# Shaping a minibinder against a DUF4288 protein

The starting design is a 90-residue minibinder that lays its first strand alongside a strand of its target, a DUF4288 domain-containing protein from Pseudomonadota, and rests its third helix nearby. All structures and outcomes here are computed predictions, not measurements.

Target: MWYCAHAIFYYKYANQESFLTHENVYLISAENEDAALLAAEKIAKENEDLNEDGHLYLNDIPAAYVFAGIRKLIEIETNSDTAQGKIISGVEVTYSEMEVDTLEEVVDLADGKFVNILYRE

Starting design: GIRYELSKKNRALLEEYARDDDPDVAASAREVLAFFDGRAVRFEDGGPAAIQFIIQLRRHLRALQQGDPEALRQLVPMFQRFRNYFLPSR

The two are predicted to dock like this:
């Protein structure tokens, strides 16, 4: 079965007042949801950079890139007559649910502009 | 901005490969060293392209440390693919 995992990462550095955060999305093949979660957590930990060698800097400050957790795990529907258990064009792999205050903000979001959102899921 | 700073150990390793008897290995090592422009590769921000590149770079440098020159063949096209994200050295 195919799953989509949303892994939260952030940059960590001394005396920070804000947290640049990434939602990284992984495609996972697994036998079930519990197996998919374990695989996603393993991949996310392998994609950390804990700056052991002093190589990574953010704004000239030594920084780490840290896994915070799996925000959600979605089973991808692949059992339609057209998909037949595969990831093909048109299969919905994941989604995000957000809330904004105005229609103008919806249009701005669709245009890839900066918009303040309430991130629901 | 975000940067990856090349360690003295990894610089010395790449410089050793730049003197390799195989001219393709030597040329690849010199090309990778040139992308660091002395010490580091820099990006404007910590966006996804920068951190994806840095994670892959670290993996290939570890493979090279373990004596796998195939890592050089992976590094050159990786640098070329991400070139447009790099800030100029100053």
């Amino acid at each position: 079965m195919w799953y989509c995992a949303h892994a939260i990462f952030y940059y960590k550095y001394a005396n920070q007042e804000s947290f640049l955060t990434h939602e990284n999305v992984y495609l996972i093949s697994a036998e079930n949801e519990d197996a998919a979660l374990l695989a996603a957590e393993k991949i996310a930990k392998e994609n950390e950079d804990l700056n052991e060698d002093g190589h990574l800097y953010l704004n000239d400050i030594p920084a780490a890139y840290v896994f915070a957790g799996i925000r959600k795990l979605i089973e991808i529907e692949t059992n339609s007559d057209t998909a037949q258990g595969k990831i093909i064009s048109g299969v919905e792999v994941t989604y995000s649910e957000m809330e904004v205050d105005t229609l103008e903000e919806v249009v701005d979001l669709a245009d890839g502009k900066f918009v303040n959102i309430l991130y629901r899921e | 901005g975000i940067r990856y700073e090349l360690s003295k150990k990894n610089r010395a390793l790449l410089e050793e490969y730049a003197r390799d008897d195989d001219p393709d290995v030597a040329a690849s090592a010199r090309e990778v060293l040139a992308f660091f422009d002395g010490r580091a590769v820099r990006f404007e921000d910590g966006g996804p392209a920068a951190i994806q590149f840095i994670i892959q770079l670290r993996r290939h440098l570890r493979a090279l440390q373990q004596g796998d020159p195939e890592a050089l063949r992976q590094l050159v096209p990786m640098f070329q693919r991400f070139r447009n994200y790099f800030l100029p050295s100053r």

Binder G1, R3 and E5 form backbone hydrogen bonds with target N59, Y57 and H55. Binder I2, I51, I54 and I55 cover a largely hydrophobic patch around target Y11, L56 and Y65. Each step mutates the parent, the best design so far.

## Step 1: R3F and R58T

Problem: R3 packs against target Y57 and forms a salt bridge with D60, while R58 touches target E48, D49 and H55. What happens without both arginines?

Solution: Computed binding drops sharply, and no reliable pose emerges. Losing two positive charges beside acidic residues may be responsible.

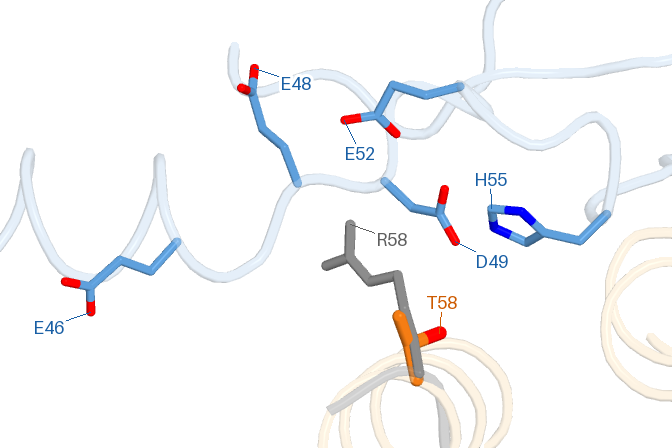
R58T overlaid on the parent's pose near target E48, D49 and H55, with the old side chain gray, the new orange and the target blue. In every panel, a dashed line is a polar contact in that particular model; the text goes by what most predictions agree on, which may be fewer bonds.

## Step 2: R39G and E44P

Problem: Neither loop residue touches the target consistently. Can changing them matter?

Solution: The modelled interface improves, and both mutations are kept. Neither new residue makes steady contact, but binder P48 now meets target H22, perhaps because the loop settles differently.

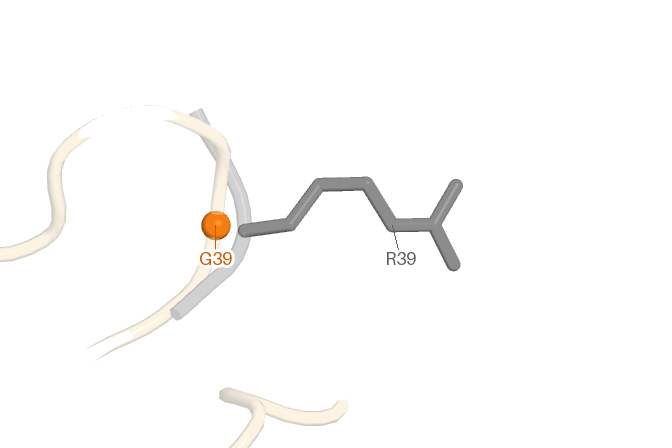
R39G, with no target residue close enough to draw.

## Step 3: N10D and I51F

Problem: N10 has no steady contact, while I51 sits against target Y11, L56 and Y65. How do an acid and a ring fare?

Solution: Predicted binding is greatly reduced. F51 touches target D49 and Y65, and binder I2 and I54 both lose target L56. The ring may disrupt shared packing, though N10D could contribute.

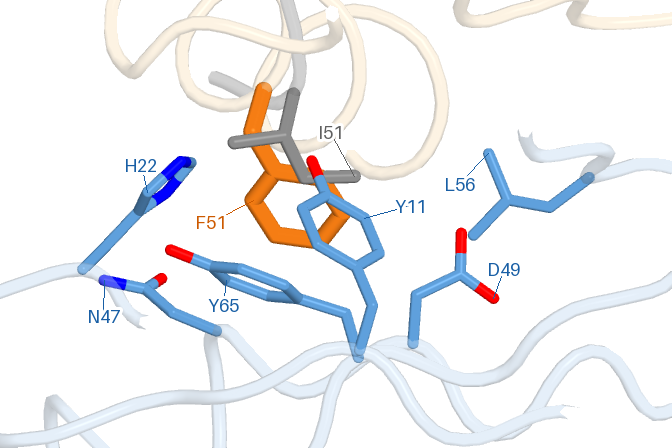
I51F among target Y11, D49, L56 and Y65.

## Step 4: R62D

Problem: R62, in the third helix, has no lasting target contact. What does reversing its charge do?

Solution: Predicted binding is essentially unchanged, so the parent stays. D62 also makes no steady contact, and binder R58 loses a hydrogen bond to target H55 at no evident cost.

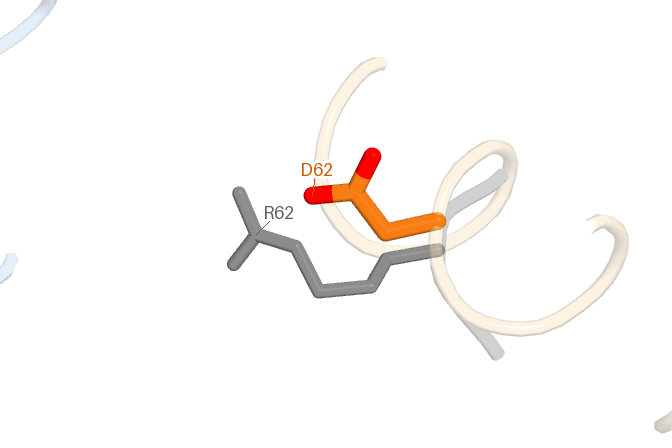
R62D, with no target residue within drawing range.

## Step 5: I51F and Q52R

Problem: I51 lies on the hydrophobic patch, and Q52 only grazes target N47. What does enlarging both do?

Solution: The modelled interaction gets much weaker, with no trustworthy pose. Two poor results now share F51, casting suspicion on the ring without isolating it.

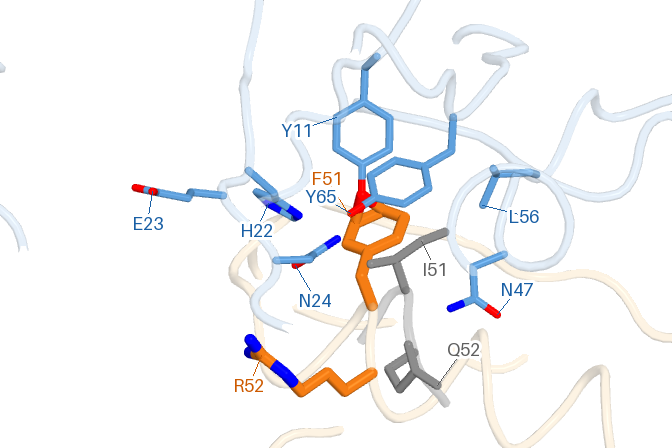
I51F and Q52R near target Y11, N47, L56 and Y65.

## Step 6: Y4W and E5M

Problem: Y4 leans on target H55, and E5 bonds to its backbone while touching target Y57. How do greasier side chains fare?

Solution: Computed binding goes down. M5 keeps the backbone bond and W4 reaches target L56, but binder I51 and I54 lose L56. The tryptophan may displace the helix.

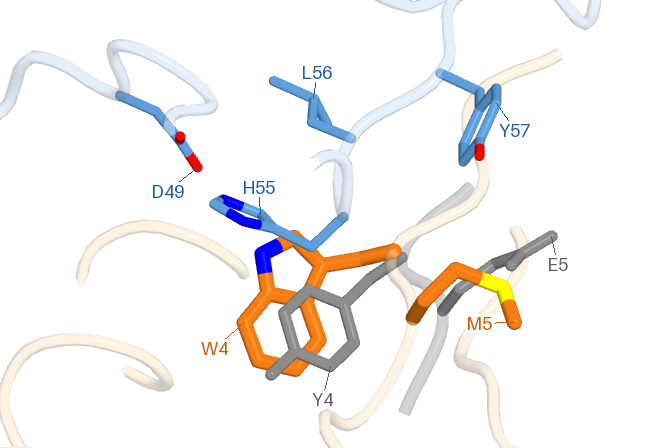
Y4W and E5M beside target H55, L56 and Y57.

## Step 7: E5V and I55F

Problem: E5 pairs with the target strand, and I55 rests on target N47 and Y65. What follows from valine and phenylalanine here?

Solution: The pair is predicted to impair binding severely, leaving the pose uncertain. Crowding by F55 is plausible, but V5 cannot be cleared.

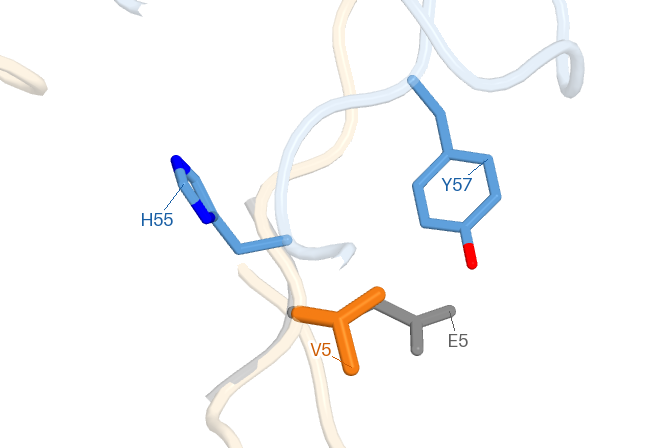
E5V beside target H55 and Y57.

## Step 8: E5D and A49D

Problem: E5 touches target H55 and Y57, while binder A49 has no steady contact. What do two aspartates change?

Solution: Predicted binding holds about level, and neither is kept. D5 preserves the backbone bond and packing, suggesting that glutamate's length is dispensable. Binder D49 stays out of contact.

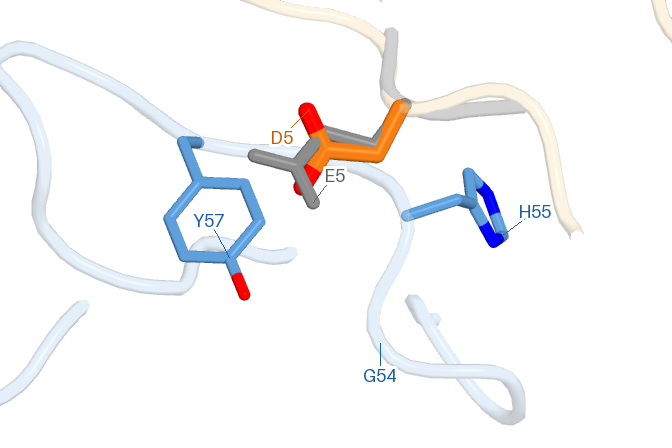
E5D near target G54, H55 and Y57.

## Step 9: I2L

Problem: I2 nestles against target Y11 and L56. Does moving its branch point matter?

Solution: The modelled interaction gets stronger, and L2 is carried forward. It touches the same residues, so the contacts offer no explanation; leucine's shape may simply fit better.

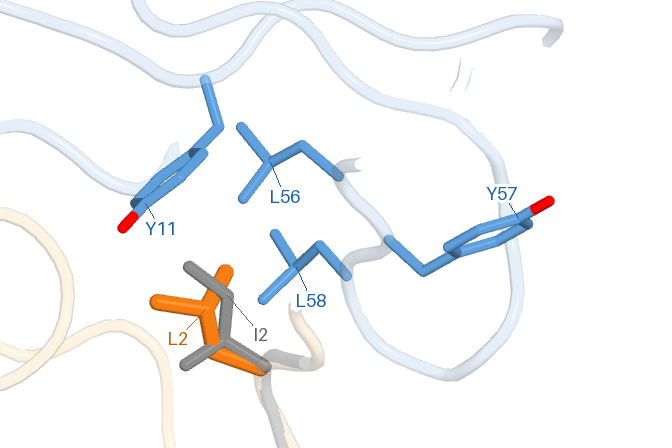
I2L beside target Y11 and L56.

## Step 10: L2F

Problem: L2 contacts target Y11 and L56. What does a larger hydrophobic residue do?

Solution: Computed binding goes far down. F2 adds target L58, but binder I51 loses target L56, and binder R58 and R59 each lose a hydrogen bond. The ring probably takes space the helix needs.

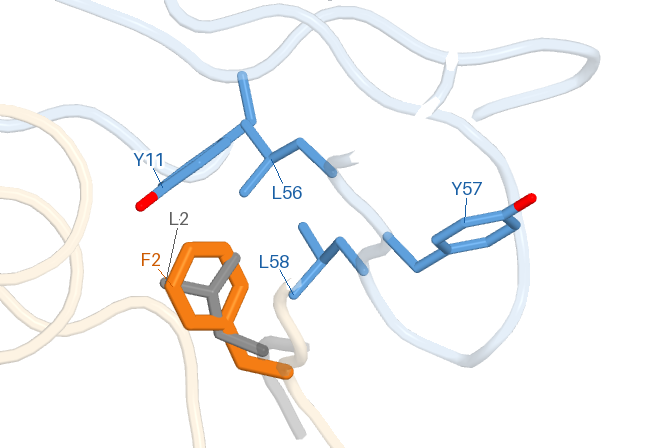
L2F among target Y11, L56 and L58.

## Step 11: G1F

Problem: G1 hydrogen-bonds to target N59. What does adding a side chain do?

Solution: Predicted binding is about the same, and G1 stays. F1 makes the same bonds, presumably because they need only its backbone.

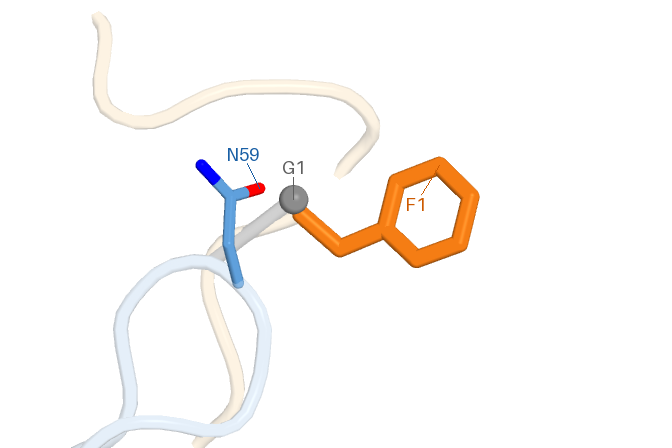
G1F next to target N59.

## Step 12: D21S and I54A

Problem: Loop residue D21 makes no steady contact, while I54 presses on target L56. What if both shrink?

Solution: The modelled interface deteriorates. A54 hardly reaches L56, and binder R58 lets go of target H55. Lost hydrophobic packing is the likelier cause, though D21S is not tested alone.

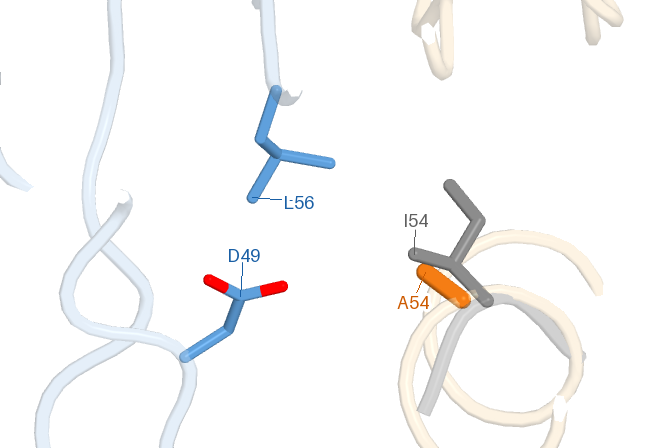
I54A near target D49 and L56.

## Step 13: Y4S and R58Y

Problem: Y4 and R58 both touch target H55, and R58 now forms salt bridges with target D49 and E52. How do serine and tyrosine compare?

Solution: Predicted binding is sharply reduced, with no dependable pose. Serine offers little packing and tyrosine no positive charge; either loss could matter.

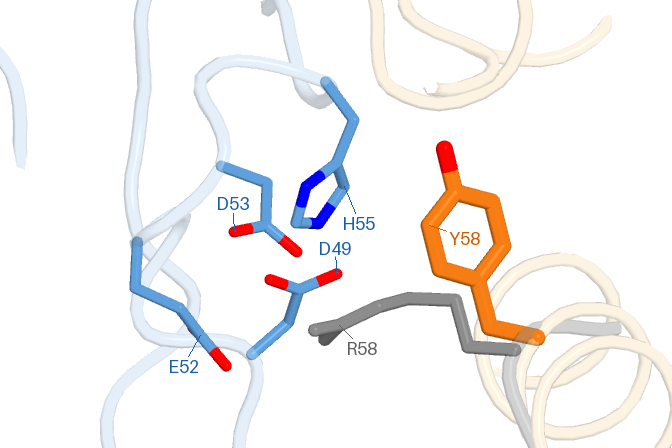
R58Y overlaid on the parent's pose near target D49, E52 and H55.

## Step 14: R3M and I51V

Problem: R3 contacts target Y57 and D60, and I51 touches target Y11, L56 and Y65. What do methionine and valine bring?

Solution: Computed binding falls steeply. M3 keeps Y57 but loses the salt bridge, while V51 trades Y11 and L56 for target H22. Both charge pairing and hydrophobic packing appear to suffer.

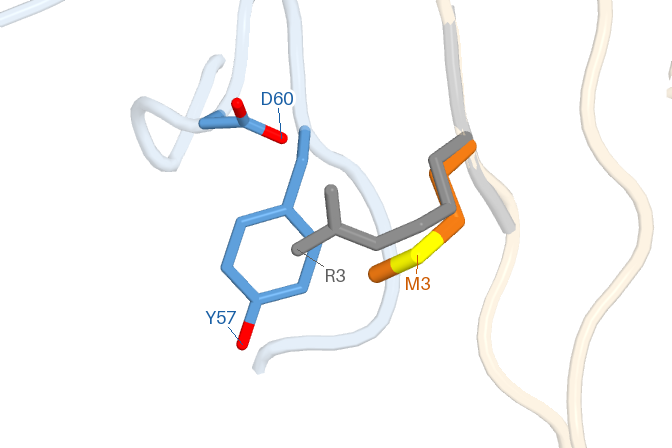
R3M beside target Y57 and D60.

## Step 15: Y4F and I51M

Problem: Y4 rests on target H55, and I51 on the hydrophobic patch. What if one loses its hydroxyl and the other its branch?

Solution: Together they are predicted to improve binding, and both are kept. F4 retains H55, while M51 holds target Y11, L56 and Y65 and adds D49. Flexible methionine may fit where valine seems short and phenylalanine bulky, though F4 may share the credit.

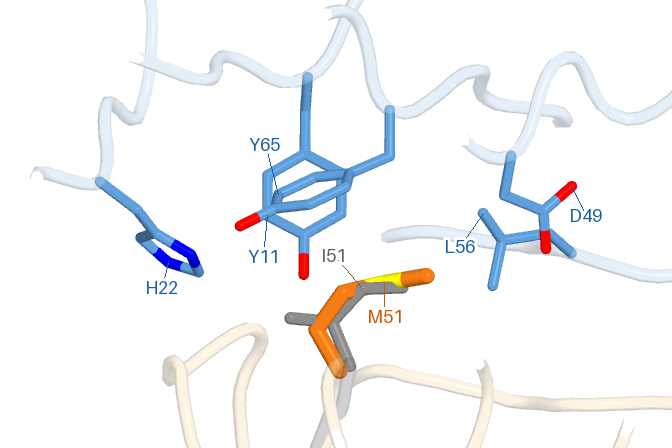
I51M among target Y11, D49, L56 and Y65.

## Step 16: F4R and I55V

Problem: F4 touches target H55, and I55 spans target N47 and Y65. What do arginine and valine do?

Solution: The modelled interaction gets weaker. R4 touches target H55 and L56, V55 loses Y65, and binder R58 loses both salt bridges. Thinner packing and nearby positive charge could each contribute.

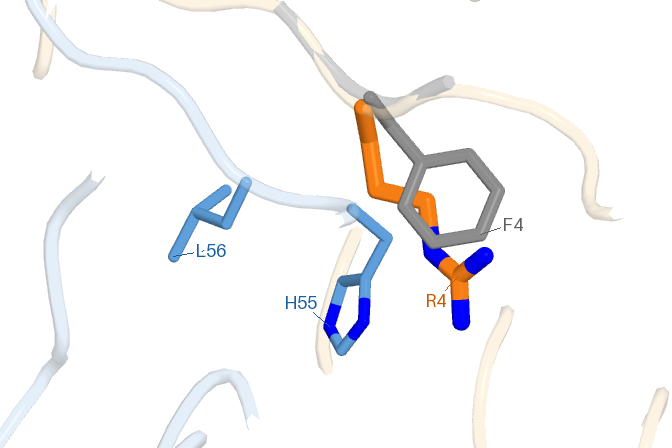
F4R beside target H55 and L56.

## What this target wants

The best design carries I2L, Y4F, R39G, E44P and I51M. Its predicted binding is greatly improved over the start, and its interface is modelled with confidence.

Final design: GLRFELSKKNRALLEEYARDDDPDVAASAREVLAFFDGGAVRFPDGGPAAMQFIIQLRRHLRALQQGDPEALRQLVPMFQRFRNYFLPSR

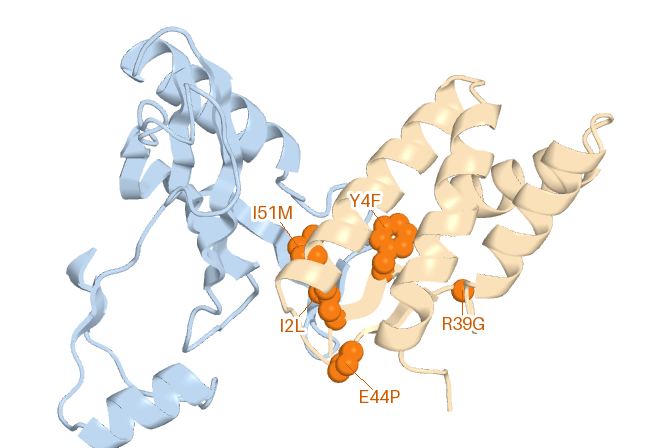
The final complex, target pale blue and binder pale orange, with mutated side chains as orange spheres.

The predictions favor a binder strand paired with target H55, Y57 and N59, with F4 against H55. Over target Y11, L56 and Y65, they favor fitted, nonaromatic hydrophobic side chains: L2, M51, I54 and I55. They also favor arginines at binder 3 and 58, facing target D60 and the D49/E52 pair. Binder positions 1 and 62 appear tolerant, and position 5 accepts either acid.

The predictions disfavor phenylalanine at binder position 2 most clearly. From paired mutations, they also caution against rings at 51 or 55, smaller side chains at 51, 54 or 55, tryptophan, serine or arginine at 4, and removing the arginines at 3 and 58.